Tuning a nanobody against a bacterial TfoX domain

The starting design is a 116-residue nanobody modelled against a largely helical face of a bacterial TfoX N-terminal domain-containing protein. All structures and binding outcomes here are computed, and none has been checked by experiment.

Target sequence: MEEQKALFEQIRAKLIEKEKLVTTGKMMSTEAIKYDGNVFAFISKNGNMVFKFGKNFDPEAQDFESIPFNPFKNKGPLAGWFEVSFSQQELWESLTLEALTVIKKNK

Starting nanobody: EVQLVESGGGLVQPGRSLTLSCAASGFTVSSYPMGWYRQAPGKQRELVAAIVDSLITYADSVKGRFTISRDNAKNSIYLQMNSLRPEDTALYYCAAVNRTTLRRYWGQGTQVTVSS

The two are predicted to dock like this:
């Protein structure tokens, strides 16, 4: 968890430095990244990053692996949110920038 | 339809400079998130620099030495690499991402080798 959280915090700090509207936040009791008050990425309790790629995102069309994020025991996944494991940590920064692009376009 | 073609790689001595170019077709470079990635033998591919609208970011290991830029008239992005070190040796890829689908497109890569 230390490595995963450290990388997440490093990525978040870089974005806050460069974007006025990017701030820290919380999502489901974990650390998150906000744009203009809205969470678009966070680190899960399992140490994976979760991104708001939106409902048009197709995991099967990507050259990386992601799964729909499901924090619930007895419900379907949270729509529009996708989890990317720490085993793909080299993609975390670029995916955060891509998720930022998505939330900016939706404004 | 989307194509990315890198050029400008080569063998150079430590401390020297190279400029990489990535010519894009099938989209306008200003409309897609773009970046430079590199992969050294036996290592995972890593982000080197990205340009997203007005946001530019760099890997810590290249900050202050490398500069990404965009030329909309030539529909290209560039990576100016100064003060090259042996650890910068890698295959360098240009990438672009469709904003809506997040589909990622890669070039074939251009080799940079920094060696005495």
């Amino acid at each position: 968890m230390e490595e995963q959280k450290a990388l997440f915090e490093q990525i978040r700090a870089k974005l806050i430095e460069k974007e006025k509207l990017v701030t820290t936040g919380k999502m489901m009791s974990t650390e998150a990244i906000k744009y203009d008050g809205n969470v678009f990425a966070f680190i899960s309790k399992n140490g994976n990053m979760v991104f708001k790629f939106g409902k048009n995102f197709d995991p099967e069309a990507q050259d990386f692996e992601s799964i729909p994020f499901n924090p619930f025991k007895n419900k379907g996944p949270l729509a529009g949110w996708f989890e990317v494991s720490f085993s793909q940590q080299e993609l975390w920064e670029s995916l955060t920038l891509e998720a930022l692009t998505v939330i900016k376009k939706n404004k | 339809e989307v194509q990315l073609v890198e050029s400008g790689g080569g063998l150079v001595q430590p401390g020297r400079s190279l400029t990489l170019s990535c010519a894009a077709s099938g989209f306008t470079v200003s409309s897609y998130p773009m970046g430079w990635y590199r992969q050294a033998p036996g290592k995972q591919r890593e982000l080197v620099a990205a340009i997203v609208d007005s946001l530019i970011t760099y890997a810590d290991s290249v900050k202050g030495r490398f500069t990404i830029s965009r030329d909309n008239a030539k529909n290209s992005i560039y990576l100016q690499m100064n003060s090259l070190r042996p650890e910068d040796t890698a295959l360098y890829y240009c990438a672009a991402v469709n904003r809506t689908t997040l589909r990622r497109y890669w070039g074939q890569g251009t080799q940079v080798t920094v060696s005495s």

Residues are numbered sequentially along each chain, not by an antibody scheme. In the binder's CDR2 loop, Val52 and Leu55 rest on target Leu97, while Thr57 hydrogen-bonds to target Glu93. In CDR3, Leu102 sits among target Phe53, Phe57 and Val102, and Arg104 forms a salt bridge with target Glu98. Framework residues Leu47 and Trp106 meet target Glu93 and Asp63, respectively. Each round mutates the best design so far, and its mutations are kept only if predicted binding improves.

1. D53R changes a CDR2 aspartate with no steady target contact, and V97A shortens a CDR3 valine that rests on target Glu98. Predicted binding under this pair is impaired. The variant cannot be placed reliably on the target, so contacts cannot tell us whether the charge reversal or the smaller side chain is responsible.

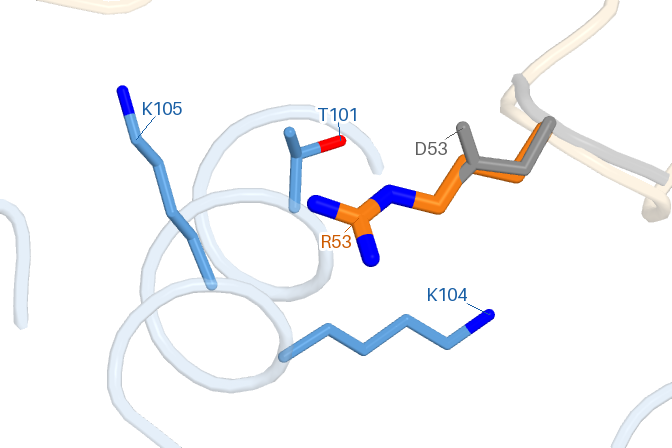
D53R overlaid on the earlier pose near target Thr101, Lys104 and Lys105, with the old side chain gray, the new one orange and target residues blue. Dashes in these pictures mark polar contacts in a single prediction; only those that persist from model to model count as bonds in the text.

2. Y58F removes the hydroxyl from a tyrosine that has a backbone hydrogen bond with target Lys14, and R103G replaces an arginine that grazes target Ala61 and Gln62. Carrying both, the binder is predicted to interact more weakly than the best design so far. No dependable pose emerges. Glycine may loosen CDR3, but its effect cannot be separated from that of Y58F.

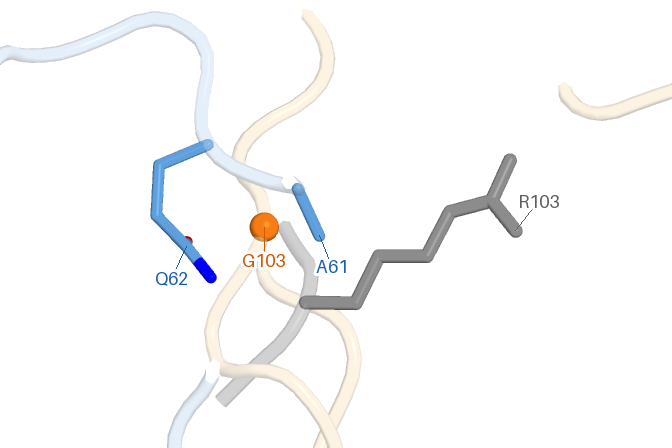
R103G beside target Ala61 and Gln62.

3. T57K replaces the threonine that hydrogen-bonds to target Glu93, and Y58L replaces its neighbor, linked through the backbone to target Lys14. In the predictions, the pair appears to compromise binding. The binder's position becomes uncertain. One possibility is that a new lysine sits poorly near the positive charges of target Lys14 and Lys18.

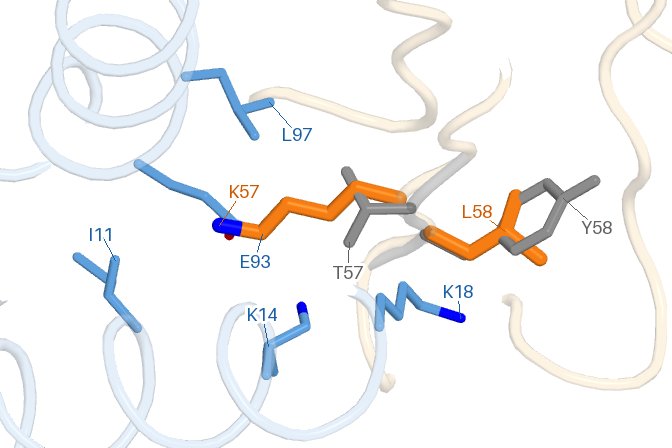
T57K and Y58L overlaid on the earlier pose, with target Lys14, Lys18, Glu93 and Leu97.

4. P33L changes a CDR1 proline that makes no consistent contact with the target. Predicted binding under this mutation is greatly improved, and it is kept. Leu33 lies against target Leu97 and Glu98, while binder Val52 gains contact with target Thr101 and binder Leu102 with target Glu98. Leucine probably fills a gap that proline leaves open. Even a charged residue such as glutamate offers a carbon stem for a hydrophobic neighbor to cover.

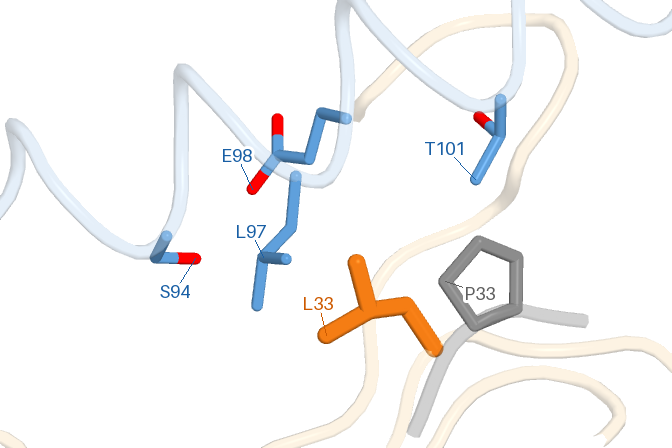
P33L with target Ser94, Leu97, Glu98 and Thr101.

5. L33W enlarges the leucine lying on target Leu97 and Glu98, and T101N changes a CDR3 threonine with a backbone hydrogen bond to target Gln62. With these mutations, the modelled interaction is much weaker than that of the best design so far. Asn101 keeps the backbone bond, and Trp33 meets target Glu98 and Thr101. Binder Val52, Leu55 and Thr100 lose their respective contacts with target Thr101, Lys18 and Lys105, suggesting that the bulky ring shifts neighboring loops.

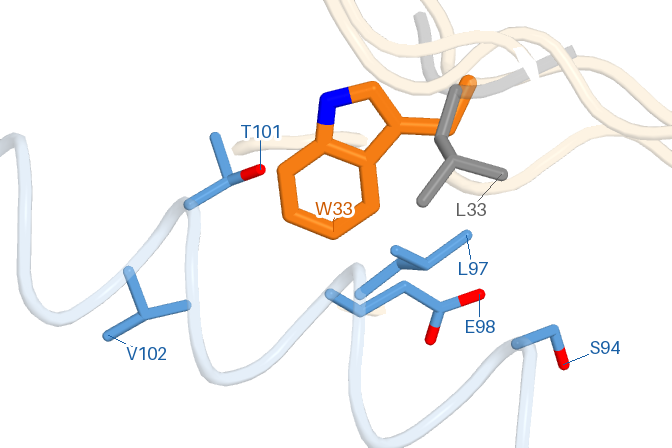
L33W with target Leu97, Glu98, Thr101 and Val102.

6. L102D puts a charge where leucine touches target Phe53, Phe57, Glu98 and Val102, and R104A removes the arginine bonded to target Ser94 and Glu98. Computationally, the pair appears to compromise binding severely. There is no trustworthy pose to inspect. Burying a carboxylate among hydrophobic residues and deleting a salt bridge could each be costly.

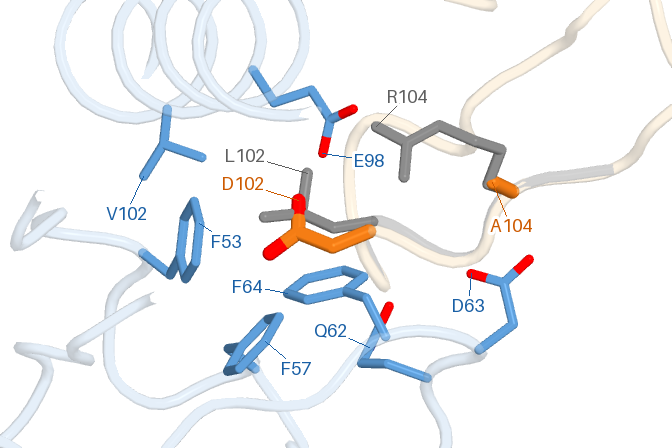
L102D and R104A overlaid on the earlier pose, with target Phe53, Phe57, Glu98 and Val102.

7. Y58R replaces the tyrosine that shares a backbone hydrogen bond with target Lys14, and R104E reverses the charge facing target Ser94 and Glu98. Predicted binding under these mutations is greatly impaired. The complex has no reliable arrangement, but repulsion is plausible at both sites: arginine near target Lys14, and glutamate near target Glu98 and Asp63.

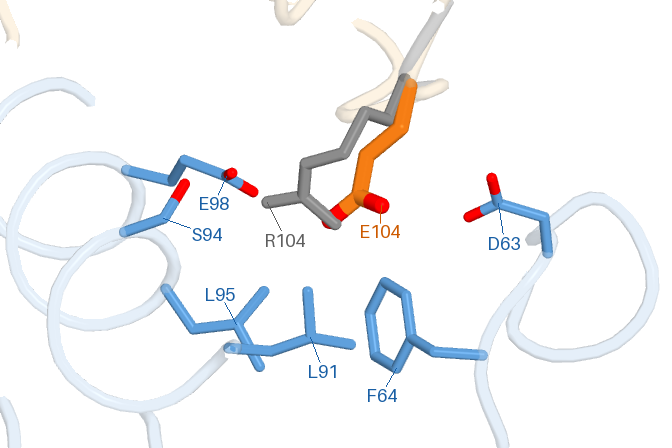
R104E overlaid on the earlier pose, with target Asp63, Ser94 and Glu98.

8. L33G removes the side chain resting on target Leu97 and Glu98, while T101N again changes the threonine backbone-bonded to target Gln62. Carrying both, the binder is expected to bind more weakly than the best design so far. Asn101 retains that bond, but Gly33 only brushes target Glu98, and binder Arg104 loses its salt bridge to the same residue. Together with rounds 4 and 5, this suggests that binder position 33 suits a medium-sized hydrophobic side chain.

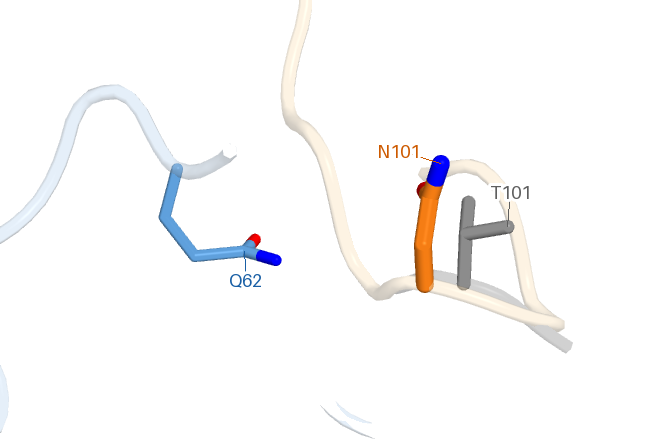
T101N beside target Gln62.

9. L55N changes a leucine lying against target Lys18, and I56E changes an isoleucine that now only skims that lysine. In the models, the pair appears to weaken binding. Asn55 hydrogen-bonds to target Glu19, and Glu56 makes a backbone hydrogen bond with target Lys18. Polar groups must give up water to form such bonds, so the gain may not repay the lost hydrophobic contact.

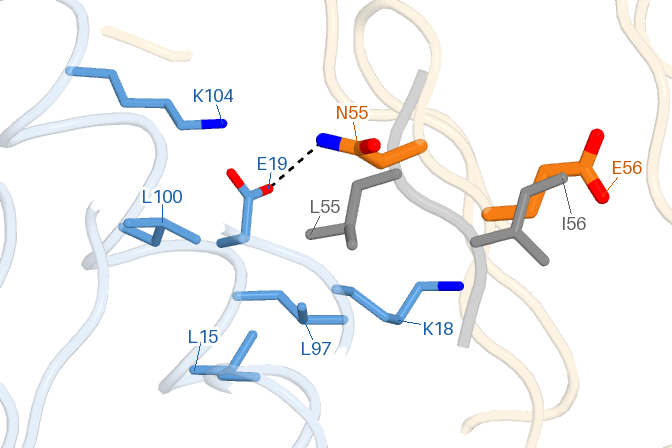
L55N and I56E with target Leu15, Lys18, Glu19 and Leu97.

10. R99L replaces an arginine in light contact with target Thr101 and Val102, and R104I replaces the one bonded to target Ser94 and Glu98. Computed binding under this pair is greatly impaired, and no credible pose is found. Alanine, glutamate and isoleucine at binder position 104 have all accompanied large losses. That points to a need for the arginine, although each came with a second mutation.

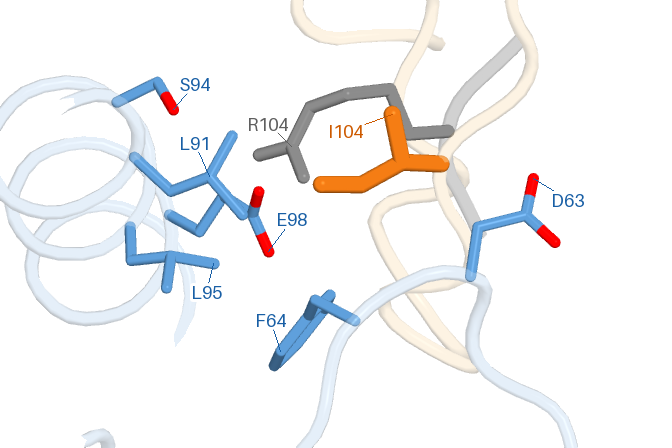
R104I with target Phe64, Leu91, Ser94 and Glu98.

11. V52D puts an acid in place of the valine that rests on target Thr101. With this mutation, the predicted interaction is weaker than that of the best design so far. Asp52 hydrogen-bonds to the same threonine. The likely cost is the partial burial of a charge where a nonpolar contact served well.

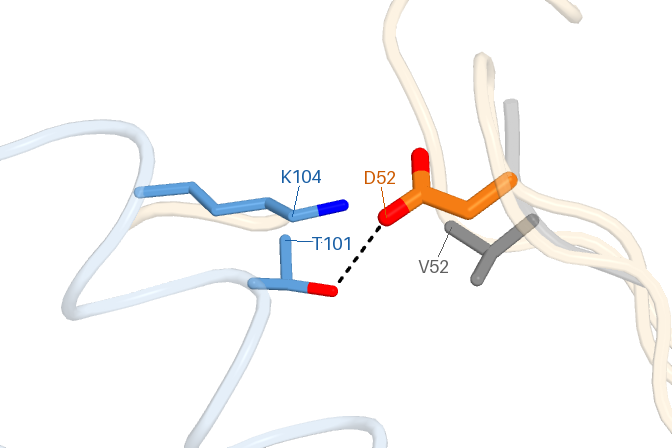
V52D with target Thr101 and Lys104.

12. T57Q lengthens the residue hydrogen-bonded to target Glu93, and T100D adds a charge to the one hydrogen-bonded to target Lys105. In the predictions, the pair appears to boost binding, and both are carried forward. Gln57 keeps its bond and also lies against target Lys14 and Leu97, while Asp100 forms a salt bridge with target Lys105. Binder Leu47 loses contact with target Glu93. The longer reach, the charge pairing or both could explain the gain.

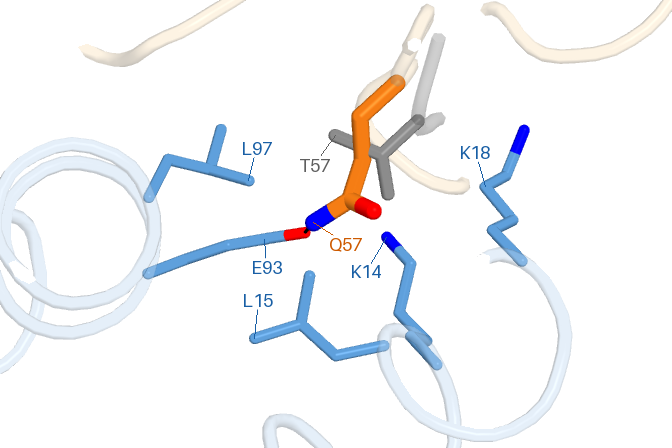
T57Q with target Lys14, Glu93 and Leu97.

13. T101N, now alone, changes a binder threonine that at this stage only grazes target Asn56, Phe57 and Gln62. Predicted binding is essentially preserved, so the mutation is not adopted. Asn101 touches target Asn56, and binder Leu55 gains contact with target Glu19. This tolerance suggests that position 33 drives the losses in rounds 5 and 8, though the background differs.

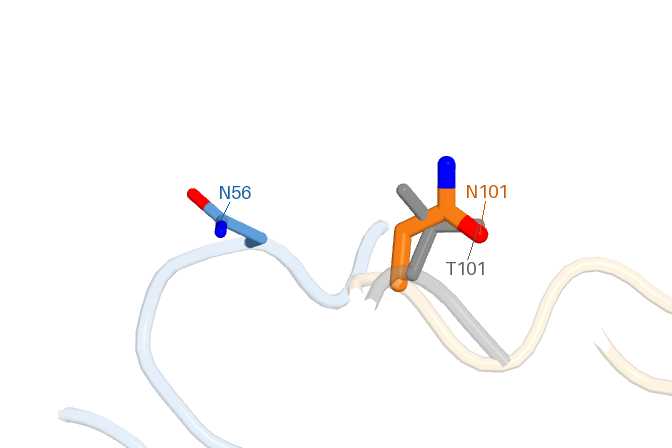
T101N beside target Asn56.

14. L33I reshapes the side chain on target Leu97 and Glu98, and Q57L replaces the glutamine that touches target Lys14 and Leu97 and bonds to target Glu93. Carrying both, the binder forms a stronger predicted interaction and becomes the best design so far. Ile33 rests on target Glu98 and Thr101. Leu57 gives up the hydrogen bond and nestles among target Lys14, Leu15, Lys18 and Leu97. Those leucines and lysine stems probably form a hydrophobic hollow, but neither mutation can take sole credit.

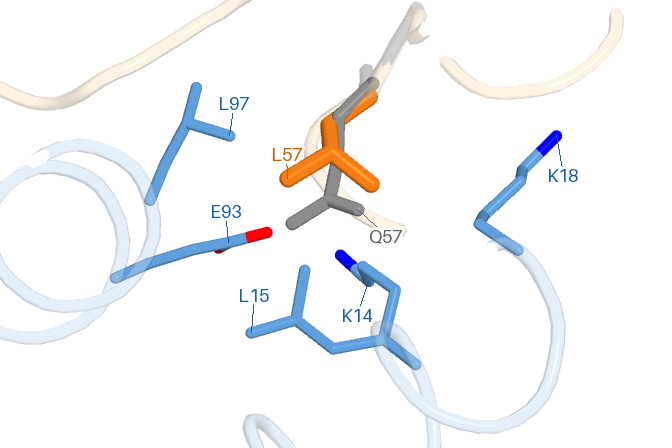
Q57L with target Lys14, Leu15, Lys18, Glu93 and Leu97.

15. L57T returns threonine to the site among target Lys14, Leu15, Lys18 and Leu97, and D100S removes the charge paired with target Lys105. Computationally, the pair appears to compromise binding severely. Thr57 regains the hydrogen bond to target Glu93 but packs only against target Leu97, and Ser100 holds target Lys105 by a hydrogen bond. These bonds seem poor substitutes for broad packing and a salt bridge.

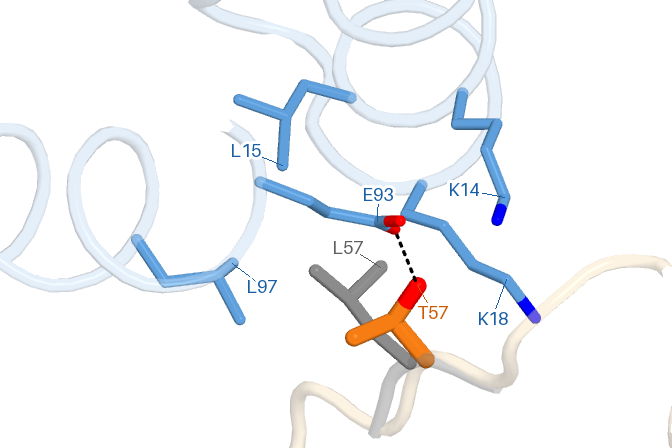
L57T with target Lys14, Leu15, Lys18, Glu93 and Leu97.

16. I33L restores leucine where isoleucine touches target Glu98 and Thr101, and L57Y puts a ring where leucine meets target Lys14, Leu15, Lys18 and Leu97. Predicted binding under this pair is impaired. Leu33 adds contact with target Leu97, and Tyr57 hydrogen-bonds to target Lys14 and Glu93 but leaves target Lys18. Binder Leu47 and Leu55 come away from target Glu93 and Leu97, respectively. Tyrosine may crowd its neighbors, though the contacts do not settle the cause.

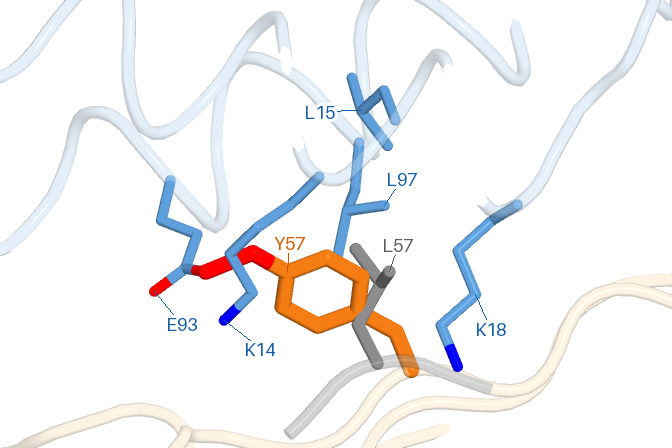
L57Y with target Lys14, Leu15, Lys18, Glu93 and Leu97.

17. L102T shortens the leucine seated among target Phe53, Phe57, Glu98 and Val102. With this mutation, the modelled interaction is weaker than that of the best design so far. Thr102 reaches only target Phe57, and binder Leu57 loses contact with target Lys14. A smaller, more polar residue probably leaves the aromatic patch underfilled, in keeping with the loss that accompanies aspartate in round 6.

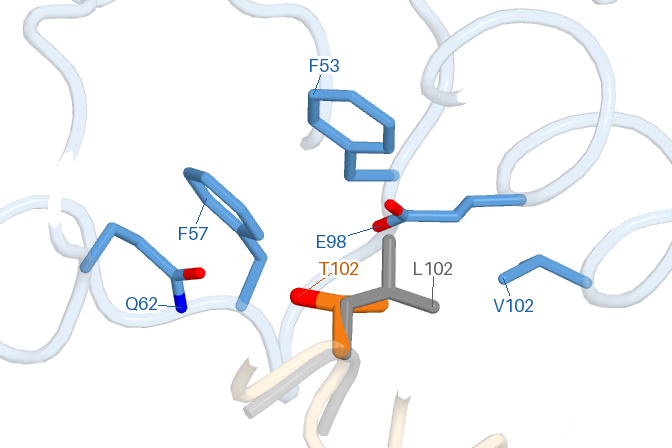
L102T with target Phe53, Phe57, Glu98 and Val102.

18. L55W enlarges the leucine lying against target Lys18, Glu19 and Leu97. In the predictions, it appears to weaken binding sharply. Trp55 keeps those partners and adds target Leu15, but binder Leu57 loses contact with target Lys14 and Leu15. The ring seems to compete for the space Leu57 fills, so a residue can gain contacts while the interface as a whole suffers.

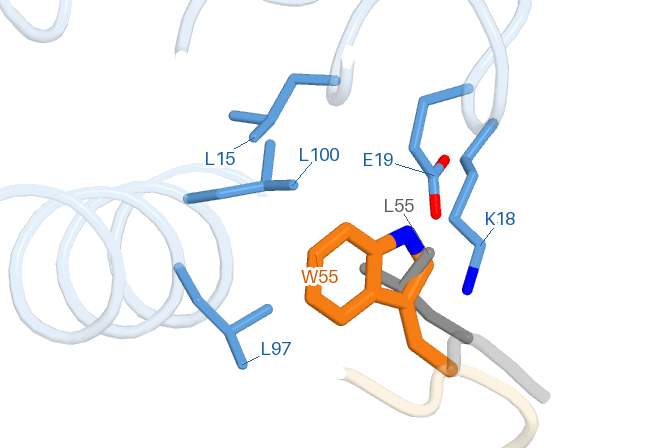
L55W with target Leu15, Lys18, Glu19, Leu97 and Leu100.

19. L57P replaces the leucine among target Lys14, Leu15, Lys18 and Leu97, and R99T replaces an arginine that skims target Val102. Predicted binding under this pair is greatly impaired. Pro57 touches only target Leu97, and binder Leu55 loses contact with that residue. Thr99 hydrogen-bonds to target Lys105, and binder Asp53 gains a salt bridge with target Lys104. These gains apparently cannot offset a mostly vacated hollow, and proline may also distort the backbone.

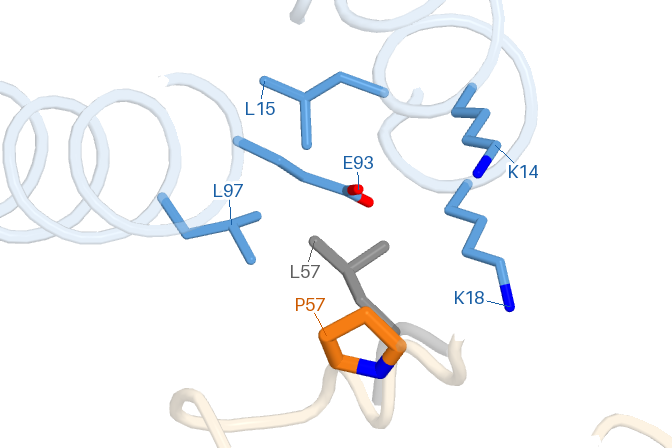
L57P with target Lys14, Leu15, Lys18, Glu93 and Leu97.

The best design overall comes from round 14 and differs from the start by P33I, T57L and T100D. Its interface is confidently modelled, and its predicted binding is far better than that of the starting design.

Final nanobody: EVQLVESGGGLVQPGRSLTLSCAASGFTVSSYIMGWYRQAPGKQRELVAAIVDSLILYADSVKGRFTISRDNAKNSIYLQMNSLRPEDTALYYCAAVNRDTLRRYWGQGTQVTVSS

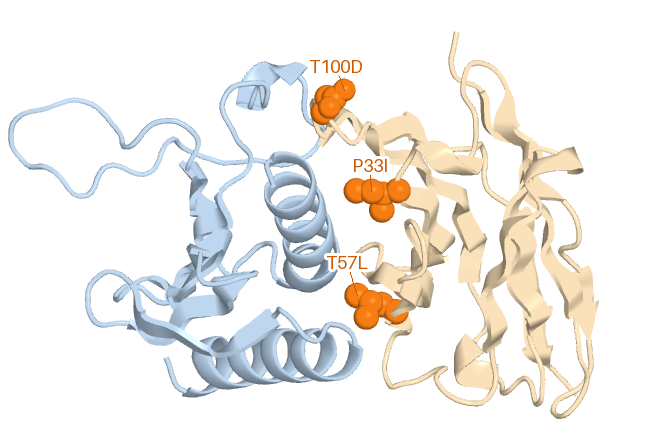
The final complex, with the target pale blue, the binder pale orange and the side chains changed by P33I, T57L and T100D as orange spheres.

Against this target, the predictions favor medium-sized aliphatic side chains at the core of the interface. Binder position 33 suits leucine or isoleucine against the target helix bearing Leu97, Glu98 and Thr101, and P33L is the only gain traced to a single mutation. Binder Leu102 suits the patch formed by target Phe53, Phe57 and Val102. In CDR2, Val52 covers target Thr101, while Leu55 and Leu57 share the surface around target Lys18 and Leu97.

Around that core, the predictions favor complementary charges: binder Arg104 with target Glu98, and binder Asp100 with target Lys105. The evidence for these, as for Leu57, comes from paired mutations. The final model also pairs framework Asp60 with target Lys14, a contact no round tests. Binder position 101 accepts threonine or asparagine.

The predictions disfavor tryptophan at binder positions 33 and 55, glycine at 33, proline or tyrosine at 57, and the loss of Arg104. They also disfavor trading snug nonpolar contacts at binder positions 52, 55, 57 and 102 for polar ones, even when a new hydrogen bond forms.